Target, the bacterial UPF0251 protein H5P30_00490 (possibly one domain of it): MRPSKCRFVEFHPEVRLFKPQGIPAAGLSTIELQADELEALRLVDHEGLHHSQAGQRMGVSRATLGRILERARAKVADALLHGHALAIQRK

Starting design, an 86-residue minibinder: MSVKELAKAFKKGPKAFQKAARELSKELKKLGDEDAAFLFLISADTGVTEAGKKSPEAAEKAAKTLAQFYENFREEIKEKKKKKKS

Structure prediction before any mutation:
């Protein structure tokens, strides 16, 4: 069962870890934001683009952008509520 | 300048919280960590808001956890700067 890609990643220089203070990274569950999820958050929630504009920039439909954004937002809230780390992959 | 201001702002209301979060995000940006600044701001805007849809208690818990995330990044940047300057 792997509904999302939660990964234990050691010494992976492409990964940025956003975690709470006082808990070692090895002892945390990690929620991974995919590149499309991070971009959707950046375009819509951070920069304020309409869903259609953000979708056009990402090469997906407005409906697909909405689904990506819904998943991304839930992941962020889940990490905050349960004290999980958020990991992002860099290029 | 401290994360205590974020907790106080949360008690004042959503607008005060968002303003405090923007100030703290700018601090991370000034320290040269734009990824941390971005993730912090998204967590404050989106993460706390999504948690609040479940309950006000969830929003408060999310805001407290967000403060711990900020402290972690602040400490990491300080340790890196100390090592580079020495």
């Amino acid at each position: 069962m792997r509904p999302s890609k939660c990964r234990f990643v050691e010494f992976h220089p492409e990964v940025r870890l956003f975690k709470p203070q006082g808990i070692p990274a090895a002892g945390l569950s990690t929620i991974e934001l995919q590149a499309d999820e991070l971009e959707a958050l950046r375009l819509v929630d951070h920069e304020g683009l309409h869903h259609s504009q953000a979708g056009q920039r990402m090469g997906v439909s407005r409906a697909t952008l909405g689904r990506i954004l819904e998943r991304a937002r839930a992941k962020v809230a889940d990490a905050l509520l349960h004290g999980h780390a958020l990991a992002i992959q860099r290029k | 300048m401290s994360v205590k201001e974020l907790a106080k702002a949360f008690k004042k209301g959503p607008k005060a919280f968002q303003k405090a979060a923007r100030e703290l995000s700018k601090e991370l940006k000034k320290l040269g960590d734009e990824d941390a600044a971005f993730l912090f701001l998204i967590s404050a805007d989106t993460g706390v808001t999504e948690a609040g849809k479940k309950s006000p208690e969830a929003a408060e818990k999310a805001a407290k956890t967000l403060a711990q995330f900020y402290e972690n990044f602040r400490e990491e940047i300080k340790e890196k700067k100390k090592k580079k300057k020495s």

The site on the target had a hydrophobic middle, including Phe18, Leu80 and Leu81, bordered by Arg16, Asp45, Arg73, Arg90 and a loop running from Lys19 to Gln21. The binder covered it mainly with helices 3 and 4. All structures and outcomes here were computed predictions, not laboratory measurements. Each mutant was made from, and compared with, the best design so far, called the parent.

## Mutant 1: Asn72→Glu

Binder Asn72, in helix 4, lay against target Lys19, Pro20 and Gln21 and hydrogen-bonded to Lys19. Swapping it for Glu neither helped nor hurt predicted binding. Glu72 formed a salt bridge with Lys19 but lost Pro20, so one polar interaction probably replaced another of similar value. The parent was kept.

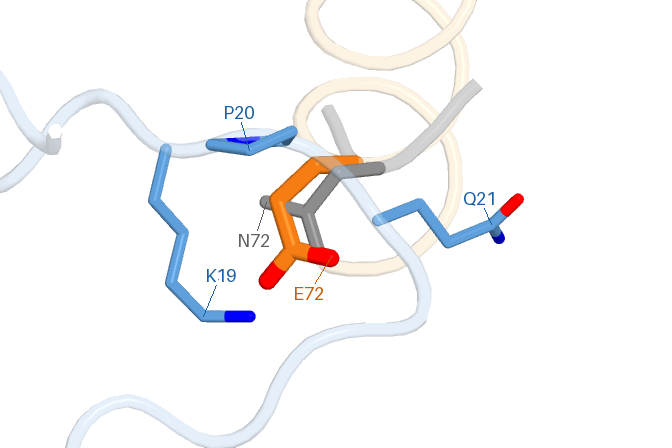
Asn72→Glu beside target Lys19, Pro20 and Gln21, with the old side chain gray, the new one orange and target residues blue. In every panel, a dashed line is a polar contact in that particular model; the text follows the consensus of the predictions, so the two can differ.

## Mutant 2: Leu41→Val

Binder Leu41, in helix 3, only grazed target His46. With Val there, the complex was predicted to be about as stable as before. Val41 sat more firmly against His46, and binder Thr46 reached the target's own Leu41, but these adjustments were apparently too small to matter.

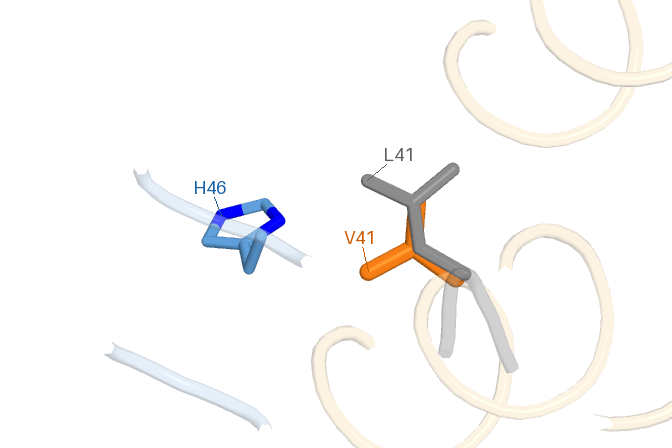
Binder Leu41→Val beside target His46.

## Mutant 3: Phe73→Ser

Binder Phe73, in helix 4, rested on target Arg16 and Phe18. After the swap to Ser, predicted binding improved, and this mutant became the parent. Ser73 made only faint contact with Phe18, so the contacts did not explain the gain. Perhaps the large ring had crowded this part of the target's strand.

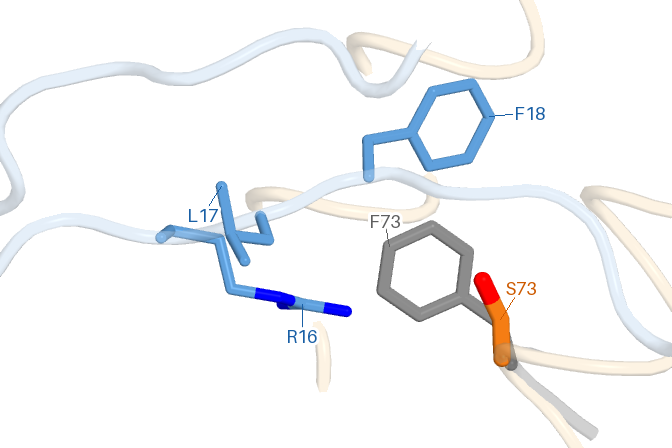
Phe73→Ser near target Arg16, Leu17 and Phe18.

## Mutant 4: Asp33→Trp

Asp33, in a binder loop, formed a salt bridge with target Arg16. The Trp variant was predicted to bind less strongly than the parent. Trp33 found no lasting contact, and the salt bridge from binder Glu76 to Arg16 also disappeared. The likely cost was giving up charge pairing for a large ring that packed against nothing on the target.

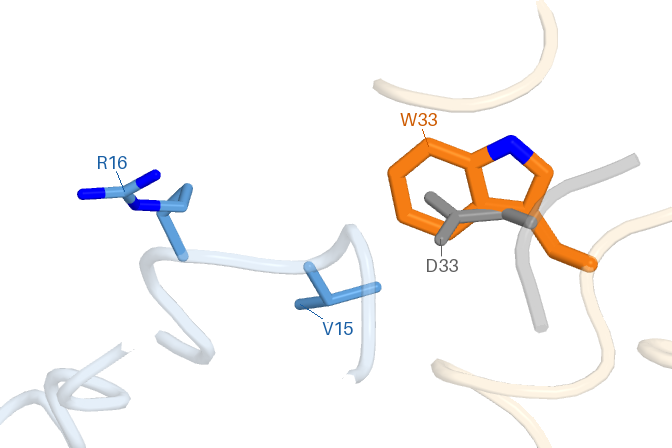
Asp33→Trp near target Val15 and Arg16.

## Mutant 5: Lys80→Glu

Binder Lys80, in helix 4, held its positive charge close to that of target Arg90. The binder bearing Glu there performed like the parent in the prediction. Glu80 formed a salt bridge with Arg90, while binder Asp35 lost its own. The arginine seemed simply to have changed partners, and the swap was not kept.

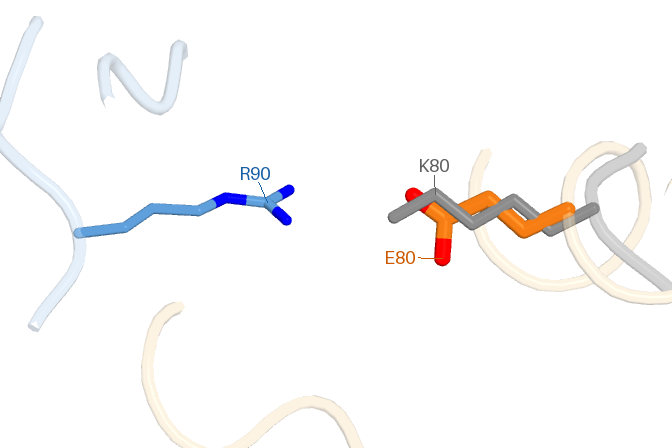
Lys80→Glu beside target Arg90.

## Mutant 6: Glu50→Tyr and Leu66→Val

Binder Glu50, in helix 3, lay against target Arg73 and Ala77, and binder Leu66, in helix 4, met target Leu80. In predicted binding, the variant with Tyr50 and Val66 was impaired. Tyr50 hydrogen-bonded to Arg73 and Val66 still met Leu80. Elsewhere, binder Ile42 left target His46, and binder Asn72 lost its hydrogen bond to target Lys19. The helices may have shifted, though neither swap could be blamed individually.

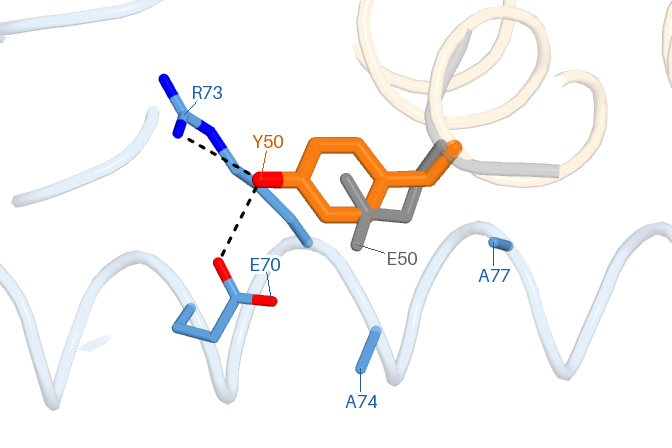
Glu50→Tyr among target Glu70, Arg73, Ala74 and Ala77.

## Mutant 7: Ser43→Arg

Binder Ser43, in helix 3, sat against target Leu80 in the middle of the site. Swapping it for Arg greatly hurt predicted binding. The mutant could not be placed reliably on the target, so its contacts were unknown. A long, charged side chain was probably hard to accommodate in these hydrophobic surroundings, since burying a charge strips away the water that stabilizes it.

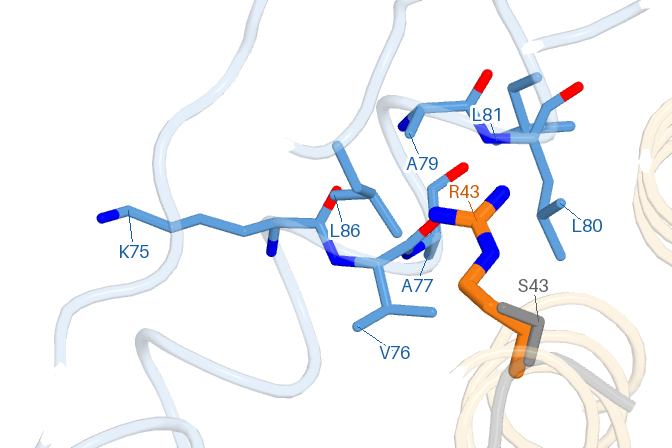
Ser43→Arg, overlaid on the parent's pose, with target Lys75, Val76, Ala77, Ala79, Leu80, Leu81 and Leu86.

## Mutant 8: Ala51→Lys

Binder Ala51, in helix 3, was tucked against target Leu81. With Lys in its place, the modelled complex was far less stable. Lys51 still touched Leu81, but binder Lys54 lost its packing there and binder Lys61 its hydrogen bond to that residue's backbone. Binder Glu50 also left target Ala77. Alanine's small size had probably allowed its neighbours to approach closely.

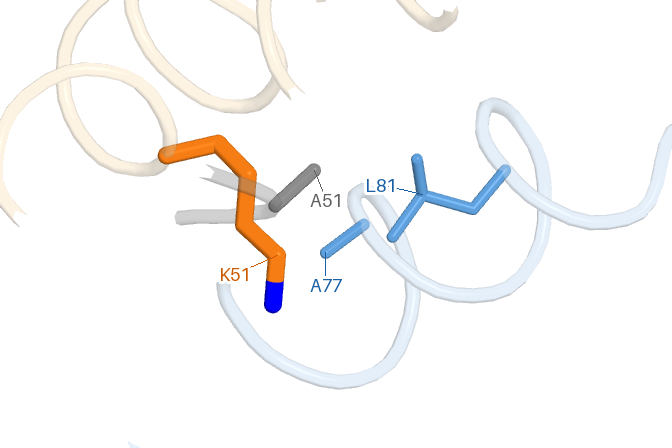
Ala51→Lys beside target Ala77 and Leu81.

## Mutant 9: Leu66→Met

Binder Leu66, which leaned on target Leu80, was now changed alone. After the swap to Met, predicted binding was reduced. Met66 kept the Leu80 contact, and helix 3 even gained packing on target Arg16, Phe18 and Val76, so the contacts gave no clear explanation. Flexible methionine may have filled the space less well than branched leucine.

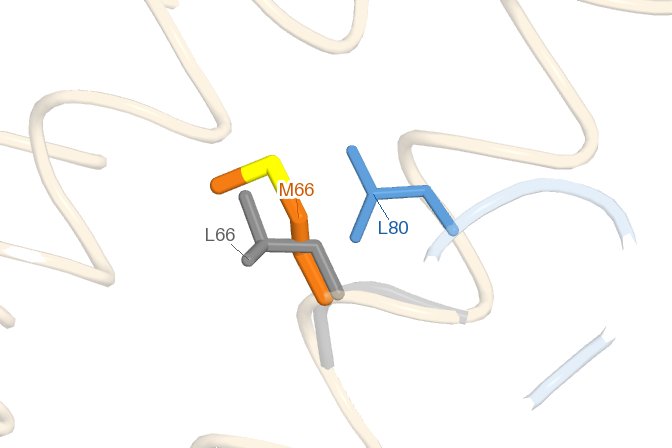
Leu66→Met beside target Leu80.

## Mutant 10: Ala58→Ser

Binder Ala58, in helix 4, lay just within reach of target Leu81. The Ser variant was expected to bind about as strongly as the parent. Ser58 made equally light contact, suggesting that a small added hydroxyl mattered little at this edge.

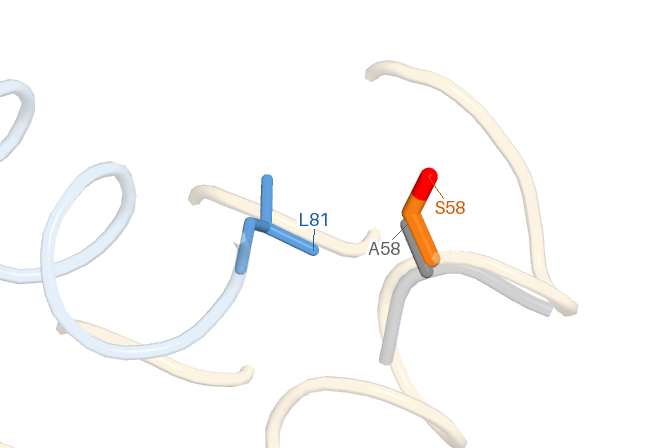
Ala58→Ser near target Leu81.

## Mutant 11: Leu66→Phe

Binder Leu66, still against target Leu80 in the parent, was swapped for Phe. The binder bearing this ring underperformed the parent by a wide margin in the prediction. Although larger, Phe66 scarcely touched Leu80. Together with the Met result, this suggested that the position depended on leucine's shape as well as its hydrophobicity.

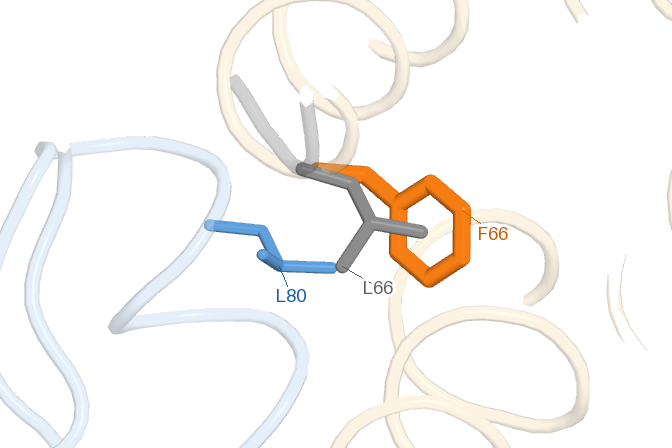
Leu66→Phe near target Leu80.

## Mutant 12: Thr46→Val and Phe69→Tyr

Binder Thr46, in helix 3, hydrogen-bonded to target Asp45 and lay against it and Arg73. Binder Phe69, in helix 4, nestled among target Phe18, Lys19, Pro20 and Leu80. In predicted binding, the variant with Val46 and Tyr69 was improved, and it became the parent.

Val46 gave up the hydrogen bond but kept its packing and also touched target Leu41. Tyr69 retained the ring's contacts and added hydrogen bonds to the backbone of target Ala79 and His84. Nearby, binder Leu66 reached Phe18, while binder Asn72 lost a bond to the Lys19 backbone. Anchoring a well-seated ring through a hydroxyl was a plausible benefit, but neither swap was tested alone, so the credit belonged to the pair.

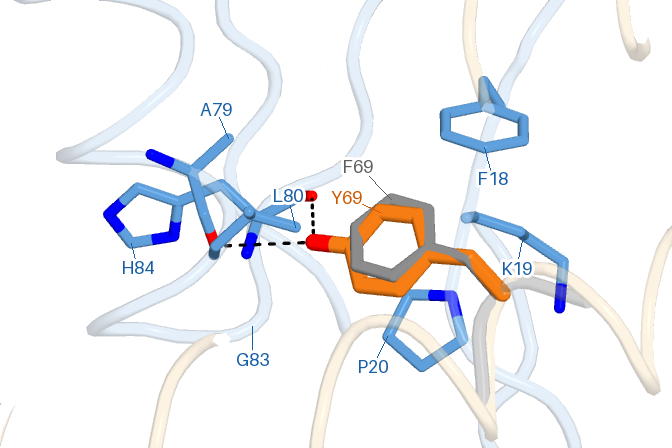
Phe69→Tyr among target Phe18, Lys19, Pro20, Ala79, Leu80, Gly83 and His84.

## Mutant 13: Gln18→Arg

Binder Gln18, in helix 2, had no persistent contact with the target. Swapping it for Arg neither helped nor hurt predicted binding. Arg18 found no partner either, presumably because it lay too far from the interface.

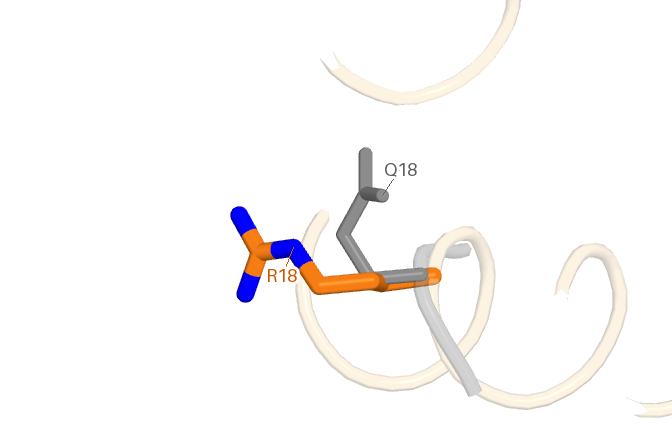
Binder Gln18→Arg, with no target residue close enough to show.

## Mutant 14: Asp35→Tyr and Ala36→Val

In helix 3, binder Asp35 formed a salt bridge with target Arg90 and touched Arg16 and Ile88, while binder Ala36 brushed target Arg16 and Phe18. With Tyr35 and Val36, the complex was predicted to be much less stable. Tyr35 lay on target Leu38 and Ile88, and Val36 only skimmed Phe18. The Asp35 bridge was gone, as was the one from binder Glu76 to Arg16. Lost charge pairing probably contributed, though added bulk at either position could also have mattered.

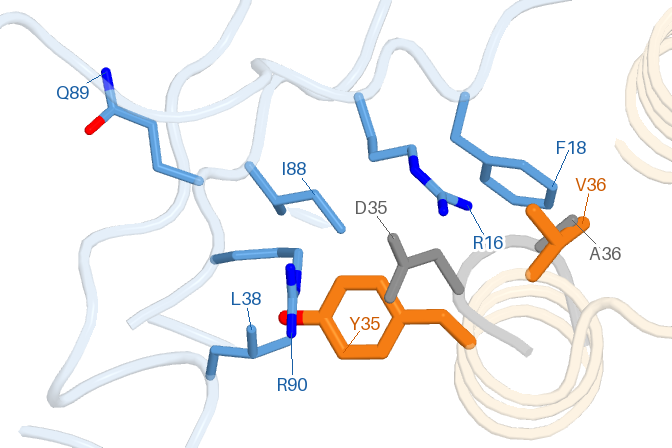
Asp35→Tyr and Ala36→Val with target Arg16, Phe18, Leu38, Ile88, Gln89 and Arg90.

## Mutant 15: Asp45→Leu

Binder Asp45, in helix 3, lightly touched a target residue that happened also to be Asp45. After the swap to Leu, predicted binding improved, and this mutant became the parent. Leu45 made similarly slight contact, so the gain more likely came from removing repulsion between negative charges than from new packing.

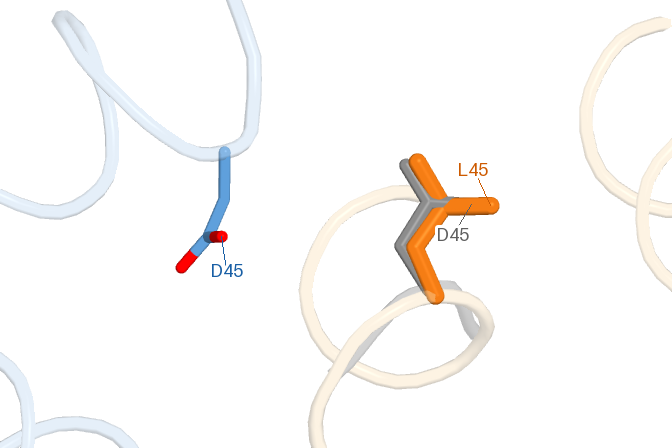
Binder Asp45→Leu near target Asp45.

## Mutant 16: Ser43→Leu

Binder Ser43, resting on target Leu80, was this time swapped for Leu. The variant was predicted to bind about as strongly as the parent, which was kept. Leu43 reached target Phe18, Val76, Leu80 and Leu86. Some neighbours gained contacts, but binder Phe40, Ile42 and Glu50 lost theirs with target Phe18, His46 and Arg73, respectively, and the changes apparently cancelled. Since leucine was tolerated, arginine's earlier difficulty probably reflected its charge or greater length.

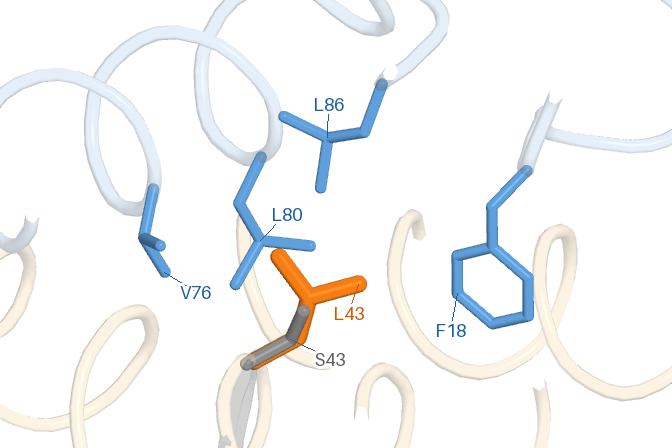
Ser43→Leu among target Phe18, Val76, Leu80 and Leu86.

## The final design and the target's preferences

The best design overall was mutant 15: MSVKELAKAFKKGPKAFQKAARELSKELKKLGDEDAAFLFLISALVGVTEAGKKSPEAAEKAAKTLAQYYENSREEIKEKKKKKKS

It carried Phe73→Ser, Thr46→Val, Phe69→Tyr and Asp45→Leu. Its predicted binding was far better than that of the starting design, and its interface was modelled with confidence.

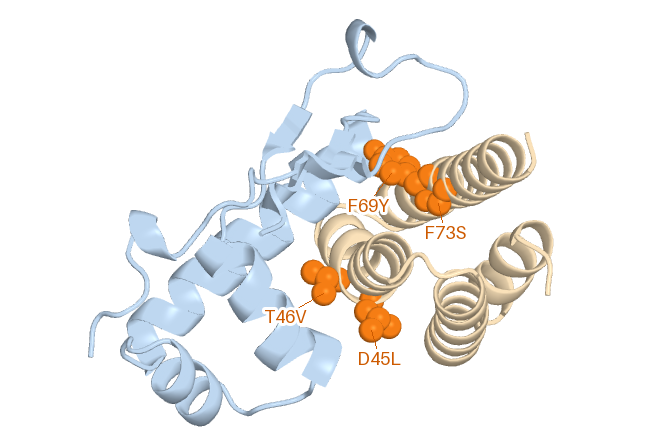
The final complex, with the target pale blue, the binder pale orange and side chains that differ from the start as orange spheres.

The predictions favored a closely fitted, largely hydrophobic surface over target Phe18, Leu80 and Leu81. Binder Leu39, Phe40 and Ala62 contributed to it but were never varied. Binder position 66 preferred Leu to Met or Phe, position 51 preferred small Ala to Lys, and position 43 accepted Ser or Leu but not Arg. Tyr69, which both packed and hydrogen-bonded to the target's backbone, was favored together with Val46.

Around the rim, the predictions favored keeping acidic side chains at binder positions 33 and 35, facing target Arg16 and Arg90, although Asp35 was changed only alongside Ala36. They also favored uncharged Leu at binder position 45, opposite the target's aspartate, and small Ser over Phe at 73. The changes to avoid were putting long, charged side chains into the hydrophobic patch, reshaping binder Leu66, and trading the rim's salt bridges for aromatic bulk.